User: The target is a nucleotidyltransferase from Bacillota: MDNREISERINRFVESVIPEYNPEKIVLYGSYAKGTNNENSDIDIAIIVDEVKGSFLEKEARLYKIRRNIDSNIEPILIEKNSDRSGFLNHILSYGQILFSR

The starting nanobody is: QVQLQESGGGLVQPGGSLRLSCTASESISWIYAMGWYRQISGKERELVARIYLIGGRTDYSDSVKGRFTITRDNTKNTVYLQMNSLKRGDTAVYYCNARPTLPLDEEDIWGQGTQVTVSS

This is the structural model for those sequences.
Amino acid sequence: MDNREISERINRFVESVIPEYNPEKIVLYGSYAKGTNNENSDIDIAIIVDEVKGSFLEKEARLYKIRRNIDSNIEPILIEKNSDRSGFLNHILSYGQILFSR
Amino acid sequence: QVQLQESGGGLVQPGGSLRLSCTASESISWIYAMGWYRQISGKERELVARIYLIGGRTDYSDSVKGRFTITRDNTKNTVYLQMNSLKRGDTAVYYCNARPTLPLDEEDIWGQGTQVTVSS
Repeated sequence: MDNREISERINRFVESVIPEYNPEKIVLYGSYAKGTNNENSDIDIAIIVDEVKGSFLEKEARLYKIRRNIDSNIEPILIEKNSDRSGFLNHILSYGQILFSR
Repeated sequence: QVQLQESGGGLVQPGGSLRLSCTASESISWIYAMGWYRQISGKERELVARIYLIGGRTDYSDSVKGRFTITRDNTKNTVYLQMNSLKRGDTAVYYCNARPTLPLDEEDIWGQGTQVTVSS
């Protein structure tokens, strides 16, 4: 699969997520953002929101339903921007590619 | 091969206006952002304005905020830079830029540049 096709699928996923999640940012991170990806690599995408209304687990599972018709290699994660206990959000923002920002 | 075609540069007096255009030669569904950079003689190329193709957010350098406006025509693969209230310090070569969604696997695409000269 060529990089343009992967890029188009990533963009389509981002477009589908925005109306449902009203995110602050959507960030590409992991091997695809670092350039160390291979054909077996996950496409790591963080959806950063102010807060999650309702069940966090259900909202996160919904992201997998959205990716189903787009690309099964997309590995989405849902992050509330003020709940970054491990520093993970700060870490991915230090090198990740911001694909969408409100 | 995607190419960016710039137009609209030229000579203008201080206080005047110019509108730059940048058209991509083919579909840009694999690009997440487009924008304008400029190179003032003797300086490094610097960001002027950027538009995110998903969501439409715009960013501007402080030196142009309130004077320049970046917009996009989705139907023509074109972005525009409306430059108002031009100052002598805006004299530069202006380059269109497109940023691929996978940045380290694909290089940024650059136009050839268009000269903007603000002089009386």

Reply: All structures and outcomes here are computed predictions, not measurements.

User: Numbering each chain sequentially, binder Ile54 in CDR2 rests against target Asn11, Val14 and Glu15. Which way does I54P shift affinity?

Reply: Downward; predicted affinity drops. Pro54 keeps only Val14, and nearby binder Arg57 loses target Ser101. Despite some new CDR1 contacts, proline probably covers too little of this helix to replace isoleucine.

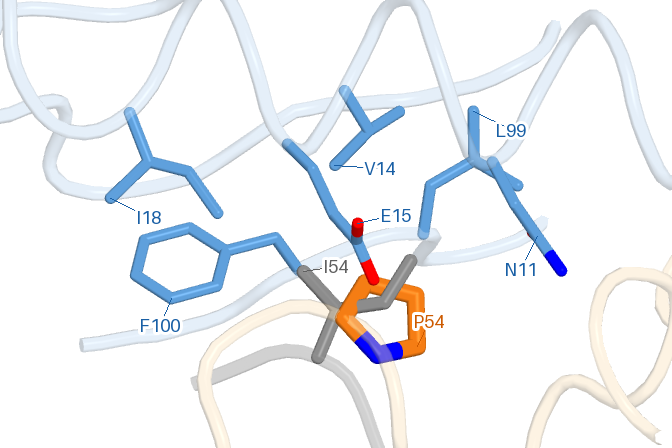
I54P beside target Asn11, Val14 and Glu15, with the old side chain gray, the new one orange and target residues blue. Dashes in these pictures mark polar contacts in a single prediction; the text counts only contacts that most of the models share.

User: Binder Ser29 in CDR1 hydrogen-bonds to target Glu8 and, through its backbone, Asn11. Binder Pro100 in CDR3 grazes target Gln97. In which direction does S29W/P100L push binding?

Reply: Sharply downward in the prediction, with no reliable bound arrangement. Tryptophan may crowd a small polar site, or losing proline may loosen CDR3, but this step cannot separate the two.

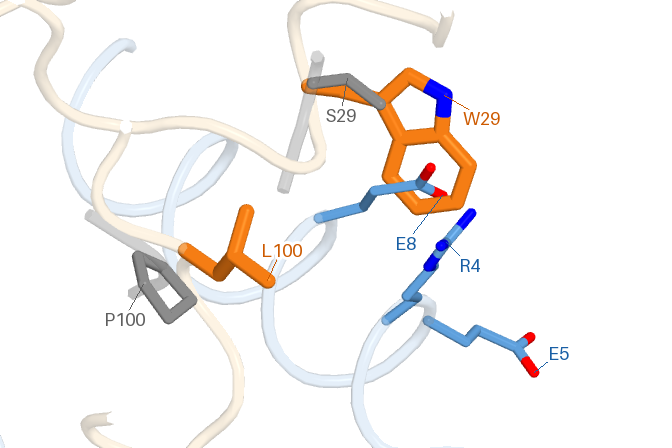
S29W/P100L laid onto the earlier design's pose, near target Arg4, Glu5 and Glu8.

User: Binder Ile54 still lies against target Asn11, Val14 and Glu15, so if I introduce I54V, does binding go down?

Reply: Yes, predicted binding drops. Val54 reaches the same residues, though binder Arg57 loses its hydrogen bond to target Ser101 amid other shifts. Like proline, valine is smaller than isoleucine and probably fills this patch less well.

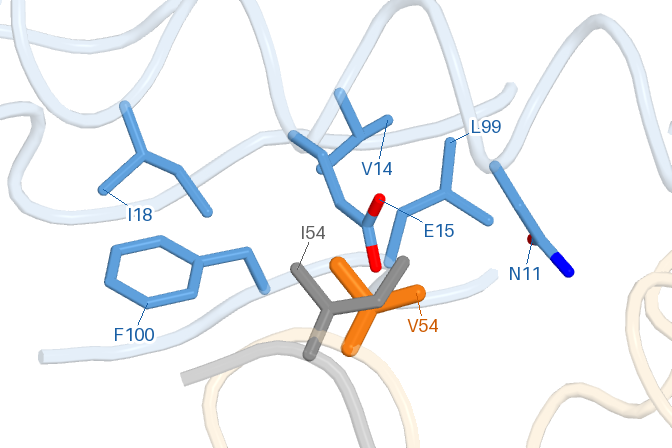
I54V beside target Asn11, Val14 and Glu15.

User: Binder Pro103 in CDR3 leans on target Gln97. What is the expected outcome of P103L?

Reply: Probably unchanged binding, so proline stays. Leu103 also meets Gln97, suggesting that another nonpolar side chain can supply this contact.

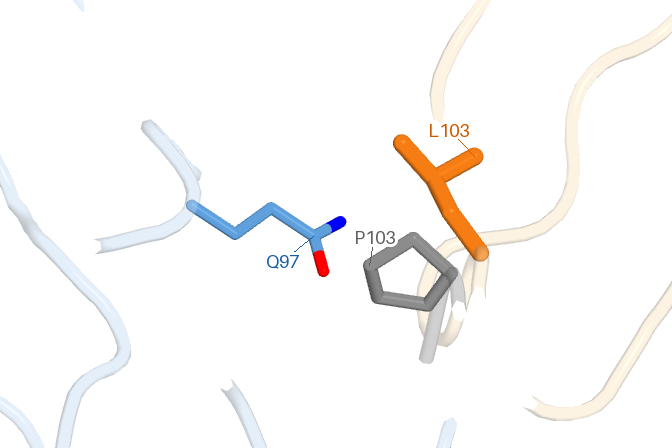
P103L beside target Gln97.

User: Binder Trp30 in CDR1 lies against target Arg4. Predict how W30E shifts affinity.

Reply: Affinity likely falls steeply, and no convincing complex emerges. Glutamate could in principle pair with arginine, but it gives up the broad aromatic face and brings negative charge near target Glu8. Either could outweigh that attraction.

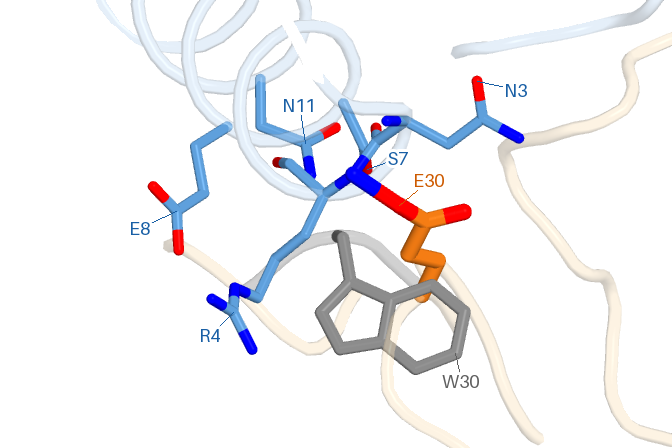
W30E beside target Arg4, Ser7 and Glu8.

User: Binder Leu102 in CDR3 nestles among target Asn3, Ile6, Ile10 and Tyr32. Which way does L102Q push binding?

Reply: Far downward, by the prediction, and the variant has no dependable placement. The target's isoleucines and tyrosine form a largely hydrophobic pocket, where glutamine's amide would probably shed water without finding good hydrogen-bond partners.

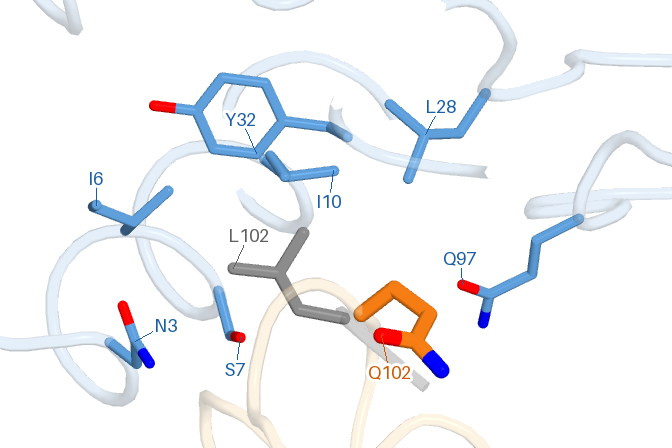
L102Q among target Asn3, Ile6, Ile10 and Tyr32.

User: If I introduce P103S, replacing the binder proline that meets target Gln97, does binding go down?

Reply: Yes, predicted binding drops a long way, leaving the bound position uncertain. Since leucine is tolerated here, losing proline's rigidity is unlikely to be the whole reason. Small, polar serine may offer too little packing surface.

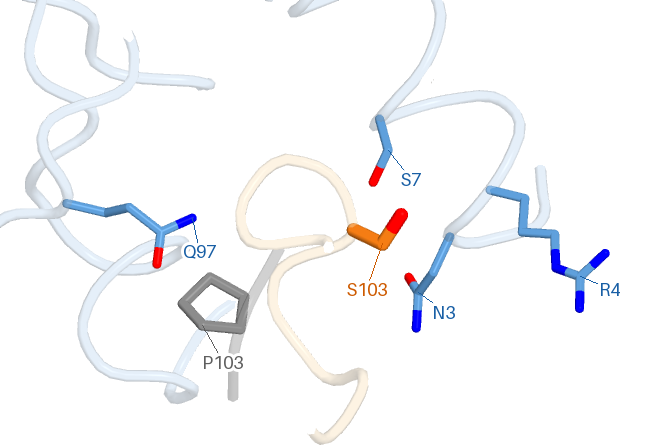
P103S laid onto the earlier design's pose, with target Asn3, Arg4, Ser7 and Gln97.

User: Binder Tyr52 in CDR2 only brushes target Ile98 and Leu99. What should I expect from Y52F?

Reply: Probably much the same binding, so tyrosine remains. Phe52 settles more firmly against those strand residues without a clear benefit, and the hydroxyl appears dispensable.

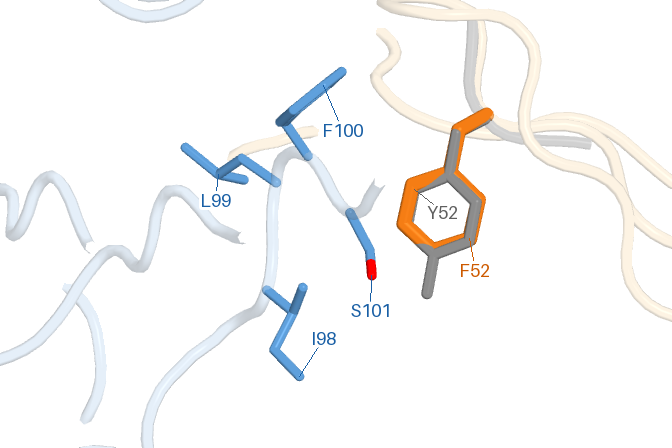
Y52F beside target Ile98 and Leu99.

User: Binder Thr101 in CDR3 touches target Ser7, Ile10 and Leu99, hydrogen-bonds to Asn11, and bonds through its backbone to Gln97. Predict the direction in which T101P shifts affinity.

Reply: Downward; affinity likely drops greatly, and no trustworthy pose remains. Proline removes both the hydroxyl and the backbone NH while restricting the loop, which probably disrupts a residue bridging the target's helix and strand.

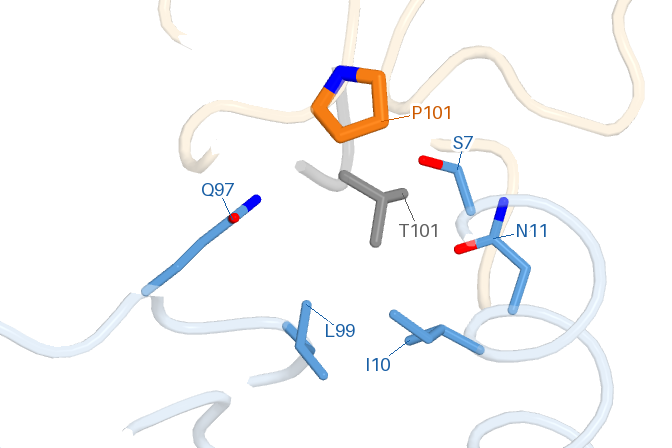
T101P among target Ser7, Ile10, Asn11, Gln97 and Leu99.

User: Binder Arg57 in CDR2 lies along target Ser101, hydrogen-bonding to it and to the backbone of target Arg102. Where does R57L push binding?

Reply: Modelled binding goes down. Leu57 only skims Ser101, and the hydrogen bonds disappear. This polar end of the target seems better served by a long side chain that can donate them.

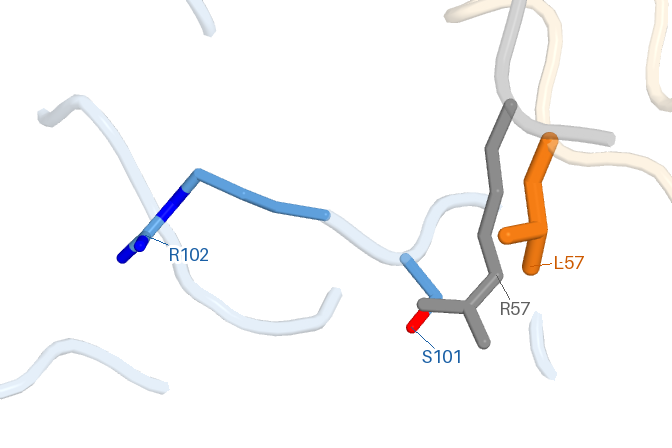
R57L beside target Ser101 and Arg102.

User: Binder Arg99 in CDR3 makes no consistent contact with the target. If I introduce R99K, does binding go down?

Reply: No, predicted binding goes up, and this variant becomes the running best. Lys99 has no lasting target contact either, so the contacts do not explain the gain.

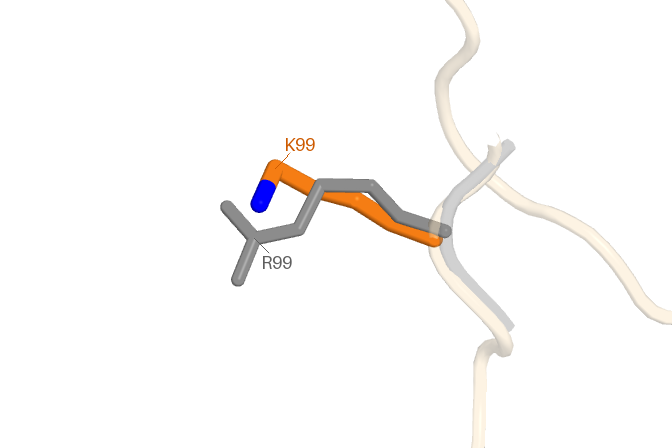
R99K, with no target residue close enough to be drawn.

User: Binder Tyr32 in CDR1 rests on target Gln97 and Leu99, while binder Arg57 bonds to target Ser101 and Arg102. What is the expected outcome of adding Y32W/R57P?

Reply: Probably much weaker binding. Trp32 only grazes target Asn11, Gln97, Ile98 and Leu99, and Pro57 scarcely reaches Ser101. A poorly fitting larger ring and the lost hydrogen bonds could both contribute.

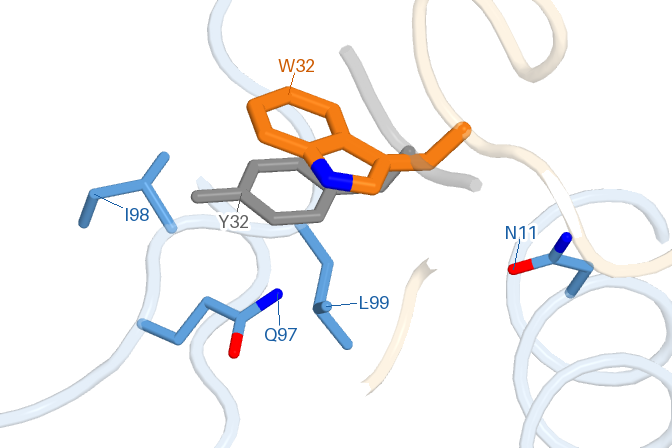
Y32W beside target Asn11, Gln97, Ile98 and Leu99.

User: Binder Tyr32 therefore still sits on target Gln97 and Leu99. Which way does Y32L shift affinity?

Reply: Neither way; affinity is likely unchanged, and the running best keeps tyrosine. Leu32 holds Leu99 but not Gln97. Binder Thr101 loses its strand contacts, while binder Asp105 gains a backbone hydrogen bond to target Asn3. The aromatic ring seems unnecessary.

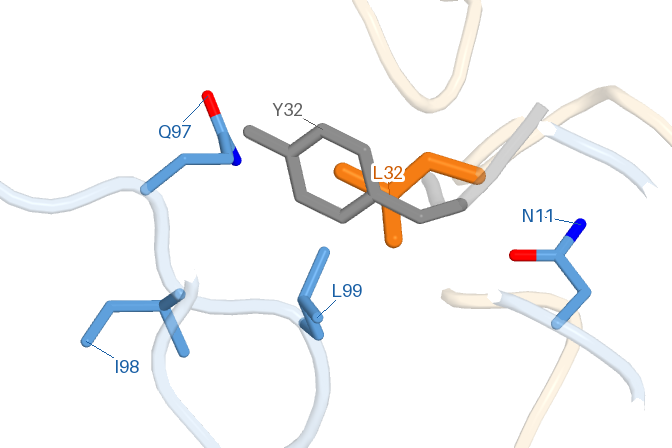
Y32L beside target Gln97 and Leu99.

User: Binder Glu26 in CDR1 forms a salt bridge with target Arg4, and binder Tyr32 meets target Gln97 and Leu99. In which direction does E26Y/Y32M push binding?

Reply: Strongly downward, as modelled. Tyr26 makes no stable contact, whereas Met32 keeps Gln97 and Leu99. Binder Ile31 and Arg57 also lose their hydrogen bonds to the target. The missing salt bridge is a plausible cause, but neither mutation appears alone.

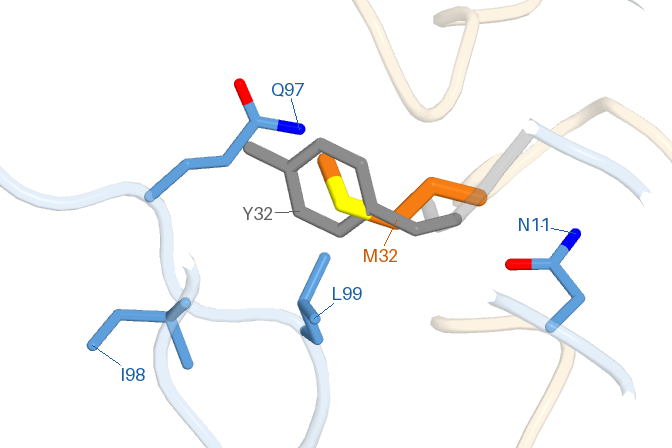
Y32M beside target Gln97 and Leu99.

User: In CDR3, binder Leu104 touches target Gly35, and binder Asp105 now just brushes target Asn3. If I introduce L104T/D105G, does binding go down?

Reply: No, it is predicted to rise, and both mutations join R99K in the running best. Thr104 lightly touches target Asn3, Tyr32, Gly35 and Asn37, and Gly105 still only brushes Asn3. Such faint contacts explain little. Smaller residues may let the loop settle more easily, though neither mutation can be credited separately.

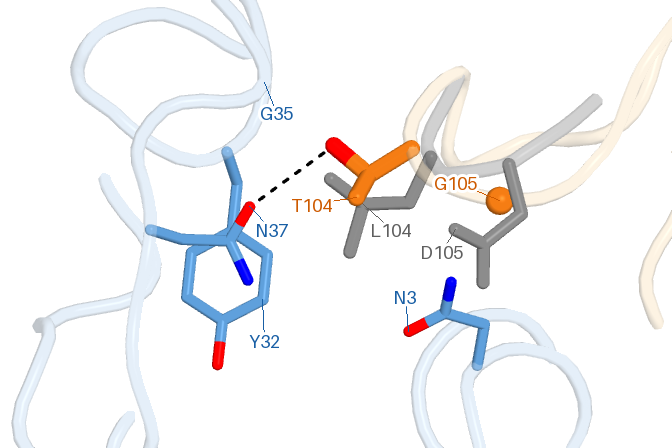
L104T/D105G near target Asn3, Tyr32, Gly35 and Asn37.

User: Binder Tyr32 contacts target Gln97 and Leu99, and binder Ile54 covers target Asn11, Val14 and Glu15. What is the expected result of Y32H/I54N?

Reply: Probably greatly diminished binding. His32 hydrogen-bonds to Gln97, and Asn54 bonds to Asn11 while touching Val14. However, target Leu99 loses its packing with binder positions 32, 52 and 101. The new polar bonds apparently cannot repay the lost hydrophobic contact, though each mutation's share is unknown.

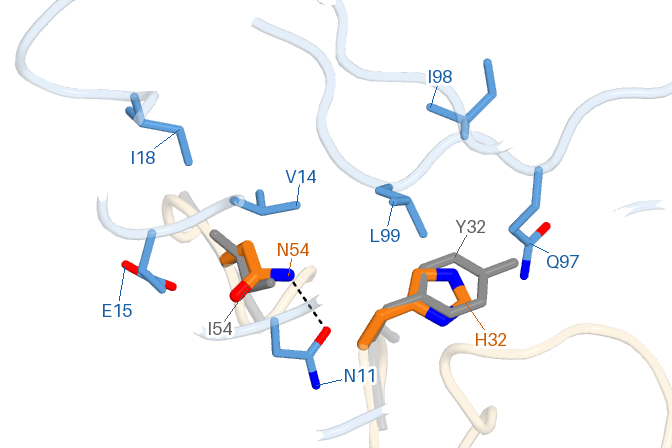
Y32H/I54N beside target Asn11, Val14, Glu15, Gln97 and Leu99.

User: With L104T/D105G in place, binder Tyr32 still rests on target Gln97 and Leu99. Predict how Y32L shifts affinity in this setting.

Reply: Upward; affinity likely rises, and Y32L enters the running best. Leu32 now holds both Gln97 and Leu99. Binder Trp30 gains target Ser7, and binder Gly105 and Glu106 engage target Asn3, although binder Tyr52 and Thr101 lose strand contacts. The same mutation is neutral before L104T/D105G, so its benefit appears to depend on the altered CDR3.

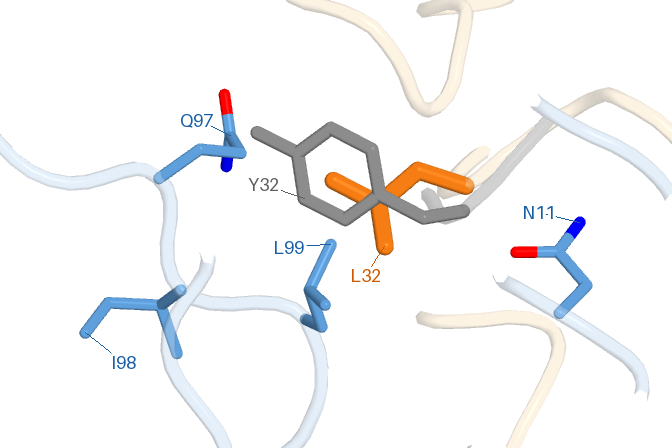
Y32L beside target Asn11, Gln97, Ile98 and Leu99.

User: With binder Leu32 against target Gln97 and Leu99, where does L32I push binding?

Reply: Nowhere much; predicted binding stays put, and leucine is kept. Ile32 retains only Leu99. Binder Tyr52 gains target Ile98, and the backbone of binder Pro100 bonds to target Gln97, but binder Trp30 loses target Ser7 and binder Arg57 nears the like-charged target Lys25. These changes may roughly cancel.

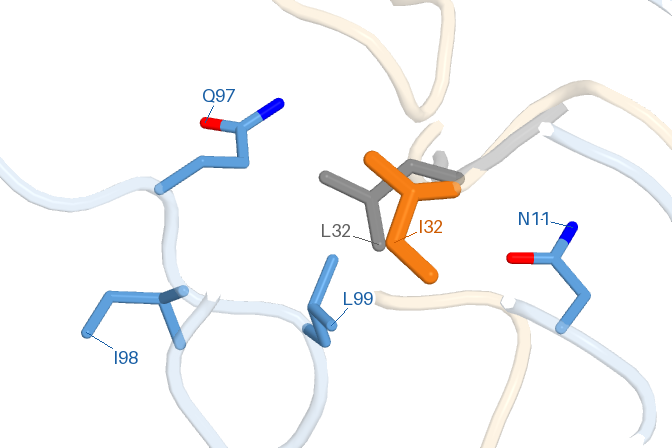
L32I beside target Gln97 and Leu99.

User: Which design comes out best overall?

Reply: The one carrying Y32L/R99K/L104T/D105G, which has a confidently modelled interface and is predicted to bind far better than the start: QVQLQESGGGLVQPGGSLRLSCTASESISWILAMGWYRQISGKERELVARIYLIGGRTDYSDSVKGRFTITRDNTKNTVYLQMNSLKRGDTAVYYCNAKPTLPTGEEDIWGQGTQVTVSS

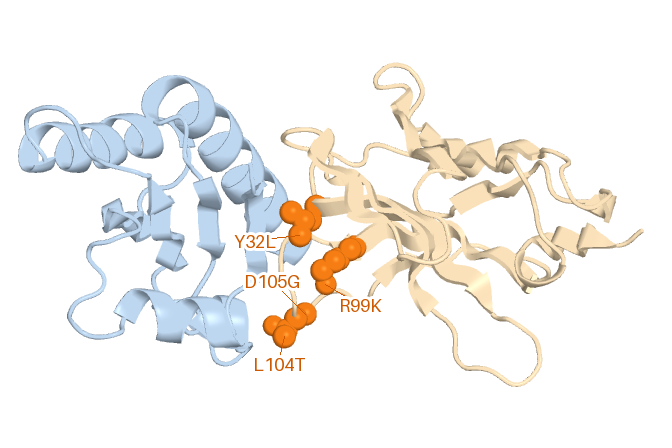
The whole final complex, with the target pale blue, the binder pale orange and side chains that differ from the start as orange spheres.

User: What does this target want from a binder?

Reply: The predictions favor a binder that spans the target's N-terminal helix and its strand around Gln97 and Leu99. In CDR3, they favor hydrophobic Leu102 in the pocket of target Ile6, Ile10 and Tyr32, with binder Thr101 hydrogen-bonding to target Asn11. Binder position 103 suits proline or leucine, and in CDR2, position 54 prefers isoleucine and position 57 arginine.

In CDR1, they favor aromatic Trp30 against target Arg4. The best design also keeps binder Glu26 paired with that arginine, binder Ser29 bonded to target Glu8, and backbone bonds from binder Ser29 and Ile31 to target Asn11, though their individual worth is not isolated.

The predicted gains come from binder Lys99, the smaller Thr104 and Gly105 together, and Leu32 once that pair is present, so a neutral mutation can merit another try after its surroundings change. The predictions argue against polar replacements at the binder's nonpolar contacts 30, 102 and 103, smaller residues at 54, proline at 101, and removing the hydrogen-bonding side chain at 57.